# Designing a minibinder for ribosomal protein eL31

The target is large ribosomal subunit protein eL31 from the TACK group.

Target sequence: MAEERKIFLRLGRIVREKYPRRRRAAGEVRTIRRIVARIMKIDQEKVKIDPLLNEIIWSRGNNPPRRLRISVEYDEEEGLATVKPLFE

Starting binder: DLEIEVEEEVEGKILIVNIIERDPENGGIKEYTITVQVIDKNGKKKRYKYKMIVSPKNRKKKFEKMMKYFRKKLPPKIFEKVKELLSNLILNQ

Modelled complex:
């Protein structure tokens, strides 16, 4: 049975400090995956980023959003967490 | 700074846990500001705030002190959800 958590993230400087400008969008995706894996206490490989969320992160090139609202749906049968953008 | 806010429903109430993590020296010392808010079915809100400064040596000790505070303030089921979430975020490096 799927479980949903609504999460707001403000990343501040964490992505900018860790990743050079050209890799910030990819770095943000990796950071979101890591944070969600921690929240759900699962391996990072079990965290799936929805294509629409990936599009949003890359929408301004390597200038990803610093604030994100996401929904995390956990499928206990598969052991997978799917991360989607949350529109309100 | 890193801010994480998690919202979920527990026993017909809305639980909102907000975590702000600051790393002013990029060392092992971190400042946490934790806000737990519980909204009941009637929309009545209760809000609890806890602030702590931790190092790698005292992280677990400080975490347990925070858990004693929230255990006294929160209903048991909600407390267990808060404990699980904060343990995953603060203790699980």
């Amino acid at each position: 049975m799927a479980e949903e958590r609504k999460i707001f993230l403000r990343l501040g400087r964490i992505v900018r400090e860790k990743y050079p400008r050209r890799r910030r969008a990819a770095g943000e995706v990796r950071t979101i995956r890591r944070i969600v894996a921690r929240i759900m206490k699962i391996d990072q490989e079990k965290v799936k980023i929805d294509p629409l969320l990936n599009e949003i992160i890359w929408s301004r090139g390597n200038n990803p959003p610093r604030r994100l609202r996401i929904s995390v749906e956990y499928d206990e049968e598969e052991g997978l967490a799917t991360v989607k953008p949350l529109f309100e | 700074d890193l801010e994480i806010e998690v919202e979920e429903e527990v026993e017909g109430k809305i639980l909102i846990v907000n975590i702000i993590e600051r790393d002013p020296e990029n060392g092992g010392i971190k400042e946490y500001t934790i806000t737990v808010q519980v909204i009941d079915k009637n929309g009545k809100k209760k809000r609890y705030k806890y602030k702590m400064i931790v190092s790698p040596k005292n992280r677990k000790k400080k975490f347990e002190k925070m858990m004693k505070y929230f255990r006294k303030k929160l209903p048991p089921k909600i407390f267990e959800k808060v404990k699980e979430l904060l343990s995953n975020l603060i203790l699980n490096q």

All structures and binding outcomes here are computer predictions, not measurements.

## Round 1: I4L, V6I, L89M

In the binder's first strand, I4 packs against target L9 and I35, and V6 against target R5 and I7. In its second helix, L89 touches target I39 and hydrogen-bonds to R38 through the backbone.

Predicted affinity is lower with these mutations. I6 and M89 each gain a neighbor, but L4 only grazes the target, and binder L2 and L85 lose hydrophobic contacts. Shape seems to matter here even when the chemistry stays hydrophobic.

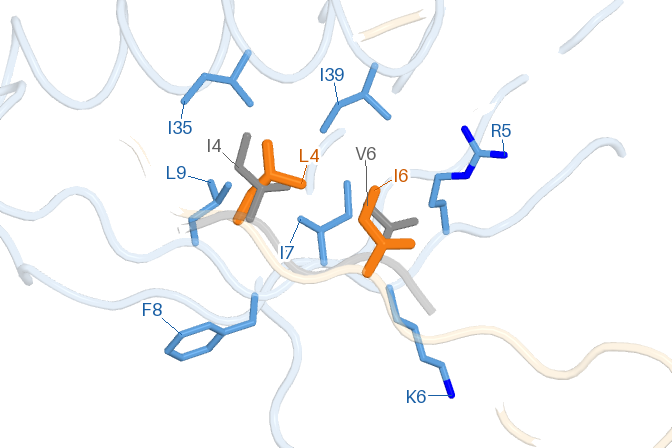
V6I and I4L near target I7, L9, I35 and I39, with old side chains gray, new ones orange and target residues blue. Only one of the repeated predictions is pictured each time, with dashes for its possible hydrogen bonds; the text follows the consensus of the predictions, so the two can differ.

## Round 2: E3W, E84S, N88D

Binder E3 pairs backbones with target R10 and forms a salt bridge to it. In the second helix, E84 bridges to target R5, while N88 hydrogen-bonds to the backbone of target I39 and touches K41.

The mutations are predicted to weaken binding greatly. W3 lies against target F8, L9 and R10, and D88 pairs with K41. These gains apparently cannot repay the loss of two salt bridges and the bond to I39, which aspartate has no side-chain donor to make.

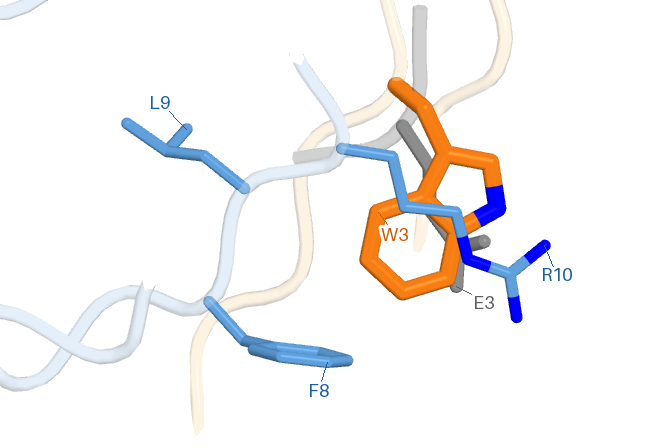
E3W beside target F8, L9 and R10.

## Round 3: E3Q, E11A

Binder E3, the partner of target R10, becomes its neutral amide. E11 sits in a loop without steady target contact.

Predicted affinity is essentially unchanged, so the starting design remains the running best. Q3 keeps the backbone pairing without the salt bridge, and A11 makes no steady contact either. The charge at position 3 appears dispensable.

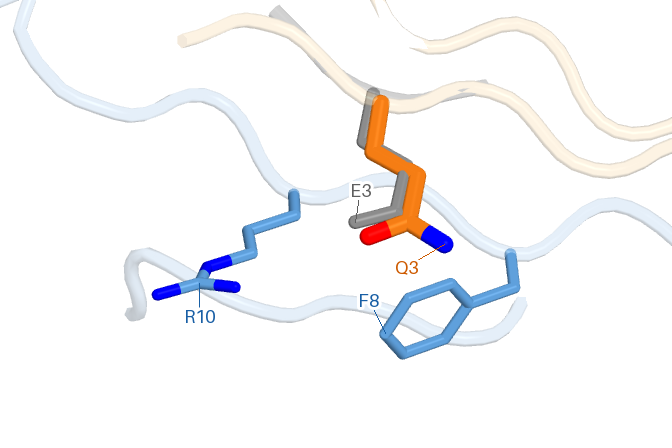
E3Q with target F8 and R10.

## Round 4: D1P, E8S, N88D

Binder D1 only brushes the target around R10 to R13. E8, in the first strand, forms a salt bridge with target R5, and N88 bonds to the target's I39 backbone.

This combination lowers predicted affinity. P1 touches target R13 and D88 bridges to R5 and K41, but the I39 bond goes, S8 has no steady partner, and binder L2, I4 and V6 each lose a contact. New charge pairs may be poor substitutes for close packing.

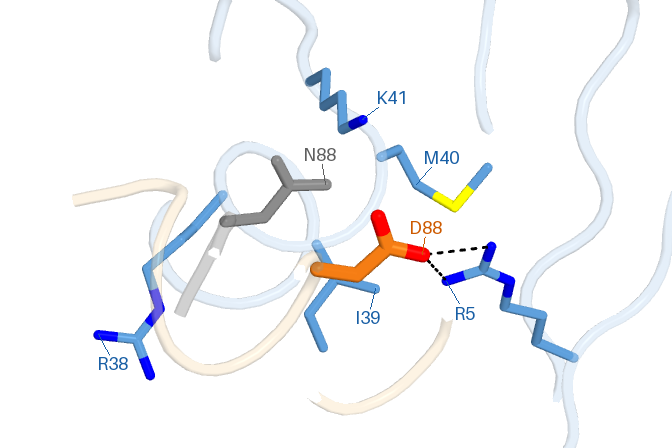
N88D among target R5, R38, I39, M40 and K41.

## Round 5: E3K, E5L, L89G

Binder E3 and E5 pair backbones with target R10 and F8, and L89 rests on target I39.

Predicted affinity falls sharply, and the model finds no reliable bound arrangement. Lysine may be repelled by R10, while glycine removes a hydrophobic side chain and tends to destabilize helices. The individual effects cannot be separated.

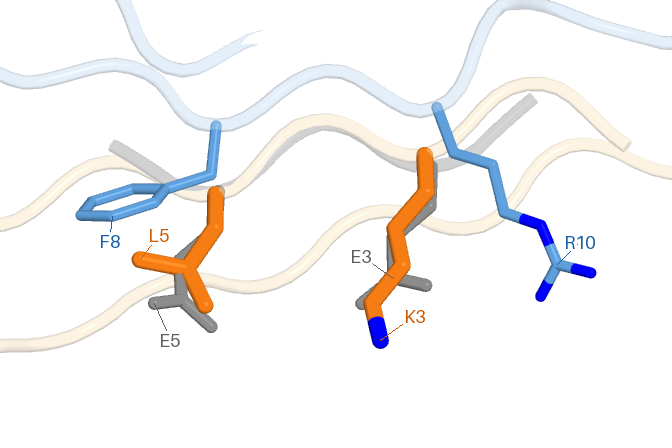
E3K and E5L with target F8 and R10.

## Round 6: N26Y, N92S

Both mutations fall in binder loops. N26 has no steady target contact, and N92 lies at the fringe of target R38 and K41.

Predicted binding stays about level. Y26 finds no partner and S92 only skims R38. Binder E84 loses its salt bridge to target R5, which suggests that this pair contributes little.

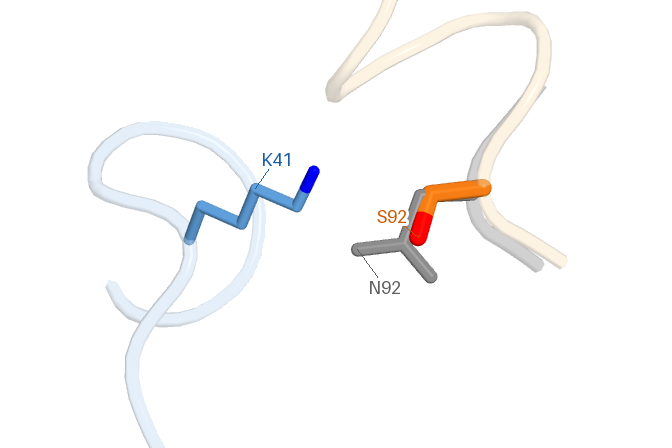
N92S near target K41.

## Round 7: L2Q, E3R, L85I

Binder L2 packs against target L11 and I35, E3 pairs with target R10, and L85, in the second helix, touches target I39.

The changes are predicted to weaken binding severely, leaving no dependable pose. Plausibly, glutamine suits the hydrophobic patch poorly, arginine repels R10, and β-branched isoleucine is less comfortable than leucine in a helix.

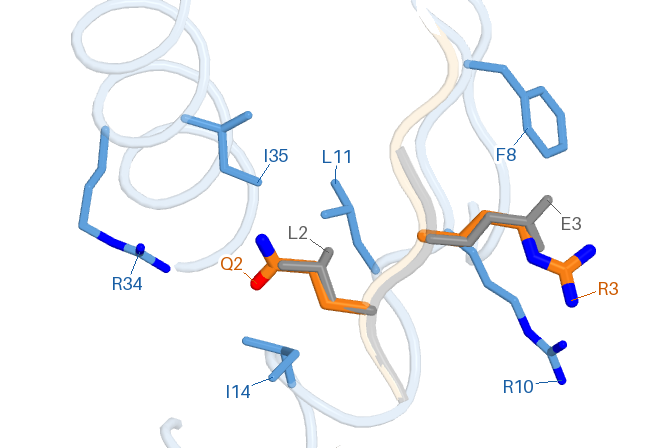
E3R and L2Q near target F8, R10, L11 and I35.

## Round 8: E3P, I4N, L89D

Binder E3 supplies backbone pairing with target R10. I4 covers target L9 and I35, and L89 covers I39.

Predicted affinity is far lower, and again the binder cannot be placed with confidence. Proline lacks the amide hydrogen used in strand pairing, and the other mutations put polar groups where hydrophobic surfaces met. Any of these could be responsible.

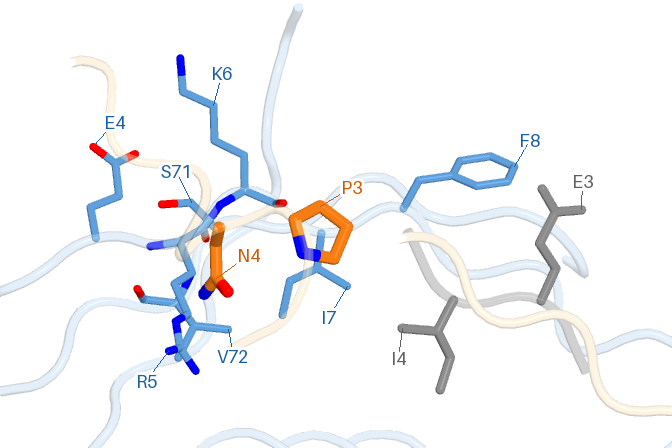
I4N and E3P, with the variant laid onto the earlier design's pose, near target residues E4 to F8, S71 and V72.

## Round 9: E3D, E8K, L89F

Binder E3 and E8 form salt bridges with target R10 and R5, respectively, while L89 contacts target R38 and I39.

The result is a large drop in predicted affinity. Yet D3 keeps the R10 interactions, K8 finds the target's own E3, and F89 packs on R38 and I39. Binder L2 loses target L11, and V6 and E8's replacement no longer engage R5, but the contacts do not clearly explain so large a decline.

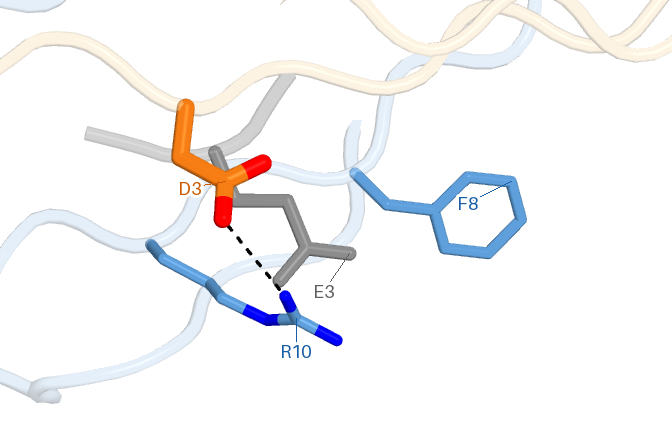
E3D with target F8 and R10.

## Round 10: E3W, V6E, N26R

Binder E3 pairs with target R10, V6 lies against target R5 and I7, and N26 has no steady partner.

These mutations are predicted to weaken binding. W3 again spreads over target F8, L9 and R10, and R26 stays uninvolved. E6 forms a salt bridge with R5, but binder E8 loses its own. One bridge thus replaces another, probably at the cost of placing a charge against hydrophobic I7.

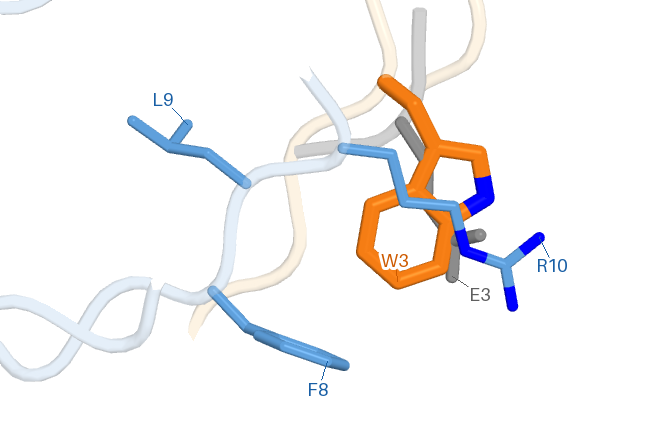
E3W against target F8, L9 and R10.

## Round 11: D1H, E5P, V6I

Binder D1 grazes the target near R10, E5 pairs backbones with target F8, and V6 touches target R5 and I7.

Predicted affinity is much lower, and the binder shifts. P5 now bonds to target R10 in place of binder E3, H1 reaches target R34, and I6 makes little contact. Binder L2 leaves target L11 and I35. Proline's missing amide hydrogen probably disrupts the original strand register.

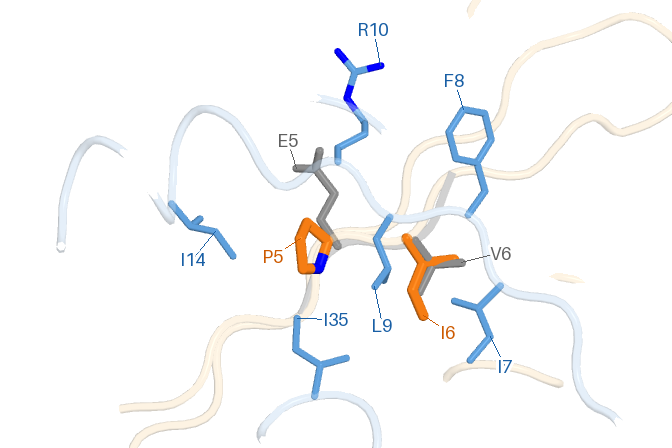
E5P and V6I, with the old binder laid onto the new pose, near target I7, F8, L9, R10 and I14.

## Round 12: D1P, E5K

Binder D1 sits loosely by target R10 to R13. E5 pairs backbones with target F8 and packs against it.

Predicted affinity is higher, and both mutations carry forward into a new running best. P1 remains peripheral, K5 preserves both F8 interactions, and binder L89 adds packing on target R38. Lysine's long hydrocarbon stem may suit the aromatic ring, but the contacts change too little to explain the gain or credit either mutation.

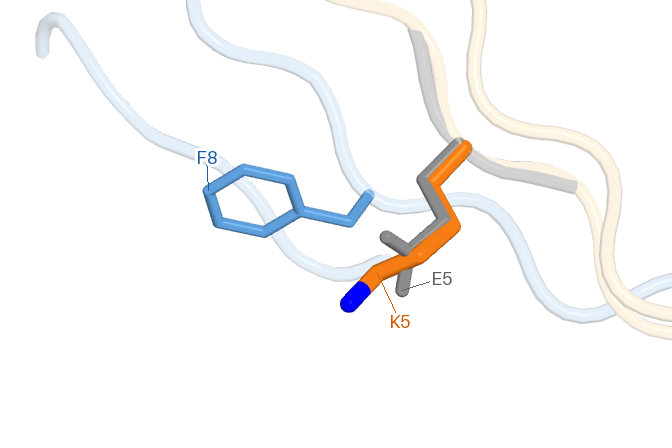
E5K beside target F8.

## Round 13: K5E, E7P

Binder K5, which lies on target F8, reverts to glutamate. E7, further along the strand, pairs backbones with target K6.

The pair is predicted to weaken binding substantially. E5 keeps the F8 contacts, but P7 merely packs on K6 and F8 without the backbone bond, and binder L2 and L85 lose hydrophobic contacts. The reversion may contribute, though broken strand pairing seems the likelier main cause.

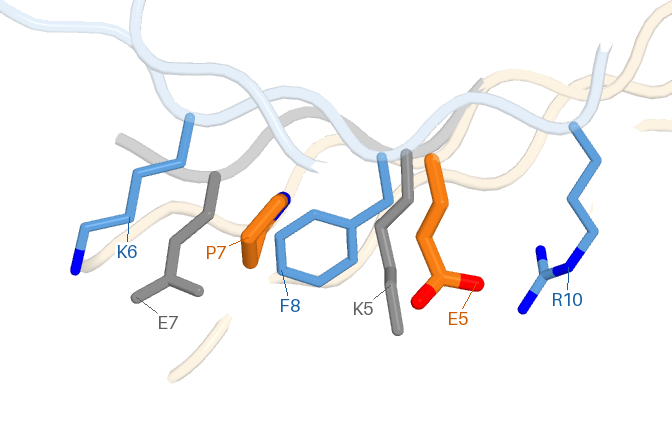
K5E and E7P with target K6, F8 and R10.

## Round 14: N88K, L89W

In the running best, binder N88 bonds to the backbone of target I39 and touches K41. L89 packs on target R38 and I39.

Predicted affinity drops steeply. W89 extends to target I35, and K88 packs on I39 and K41, but the I39 hydrogen bond disappears, as does the packing of binder L85. The bulky ring may displace the helix, and lysine brings positive charge to an already basic surface.

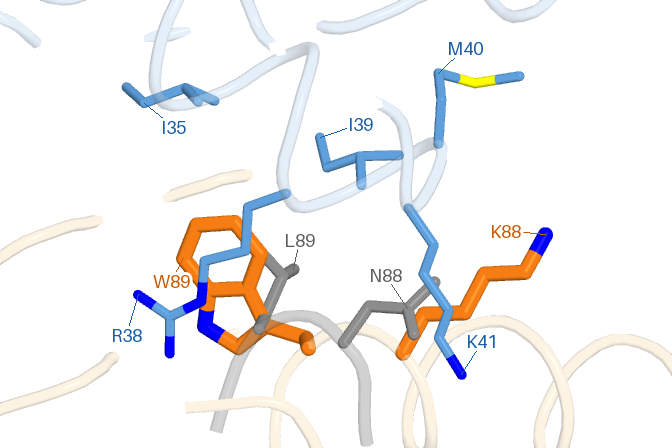
N88K and L89W near target I35, R38, I39 and K41.

## Round 15: L2F, K5R, L85H

Binder L2 contacts target L11, I14 and I35, K5 lies along target F8, and L85 rests on target I39.

Binding is predicted to be much weaker. F2 keeps the same neighbors, and the new arginine holds F8 but approaches the like charge of target R69. H85 touches target R5 instead of I39, while binder V6 loses its packing and N88 its I39 bond. This suggests that both strand and helix sit less snugly.

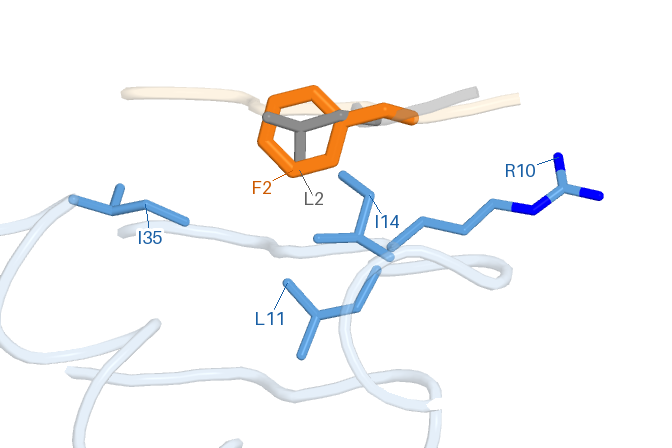
L2F among target R10, L11, I14 and I35.

## Round 16: E3Q, E8M, N92D

Binder E3 and E8 form salt bridges with target R10 and R5, and N92 lies loosely near target R38 and K41.

The mutations are predicted to strengthen binding, and all three are kept. Q3 retains the backbone pairing, adds a hydrogen bond to R10 and packs on target F8. M8 lies against R5, and D92 makes a backbone hydrogen bond to R38, although binder L89 stops packing there. Packing and hydrogen bonds apparently outweigh the two salt bridges. Because E3Q accompanied no gain in round 3, it cannot be credited alone.

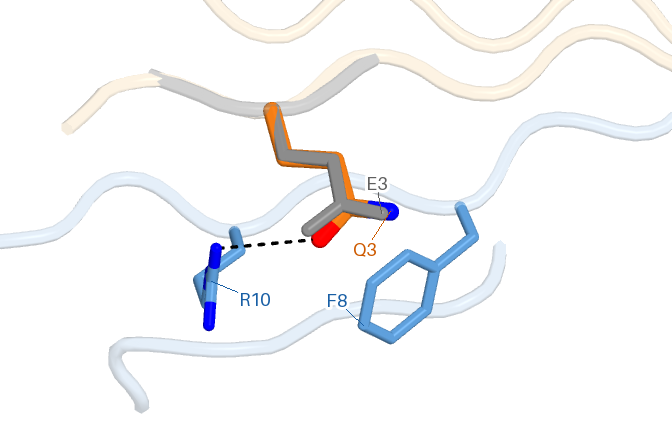
E3Q beside target F8 and R10.

## What this target wants

The best design overall carries D1P, E3Q, E5K, E8M and N92D. Its modelled interface is confident, and its predicted affinity is far above that of the start.

Final binder: PLQIKVEMEVEGKILIVNIIERDPENGGIKEYTITVQVIDKNGKKKRYKYKMIVSPKNRKKKFEKMMKYFRKKLPPKIFEKVKELLSNLILDQ

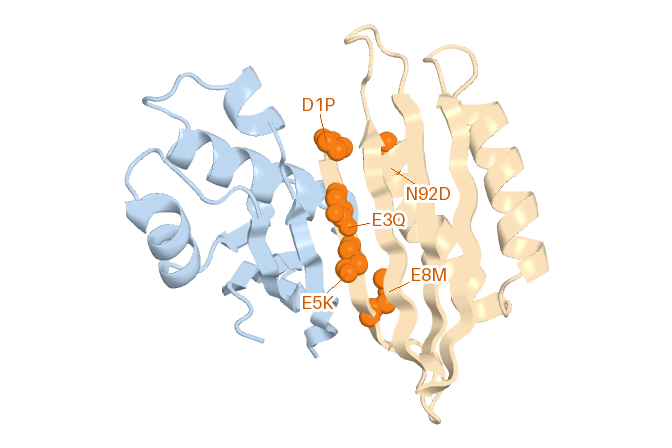
The final complex, with the target pale blue, the binder pale orange and side chains that differ from the start as orange spheres.

The predictions favor a binder strand whose positions 3, 5 and 7 pair backbones with target R10, F8 and K6. Every variant with proline at one of these positions fares much worse, though proline is accommodated at position 1. Glutamine suits position 3, lysine position 5 and methionine position 8, all long side chains that can lie along target F8 or R5.

They also favor moderately sized hydrophobic residues, binder L2, I4, V6, L85 and L89, over target I7, L9, L11, I35 and I39. Binder N88 supplies a hydrogen bond to the I39 backbone, and D92 a backbone bond to R38. No variant that replaces N88 or those five hydrophobic residues improves, although the mutations always come in groups.

The predictions argue against positive charge at position 3, and against polar or aromatic replacements in the hydrophobic patch. Basic as this target surface is, they favor intact strand pairing and close fit over extra salt bridges.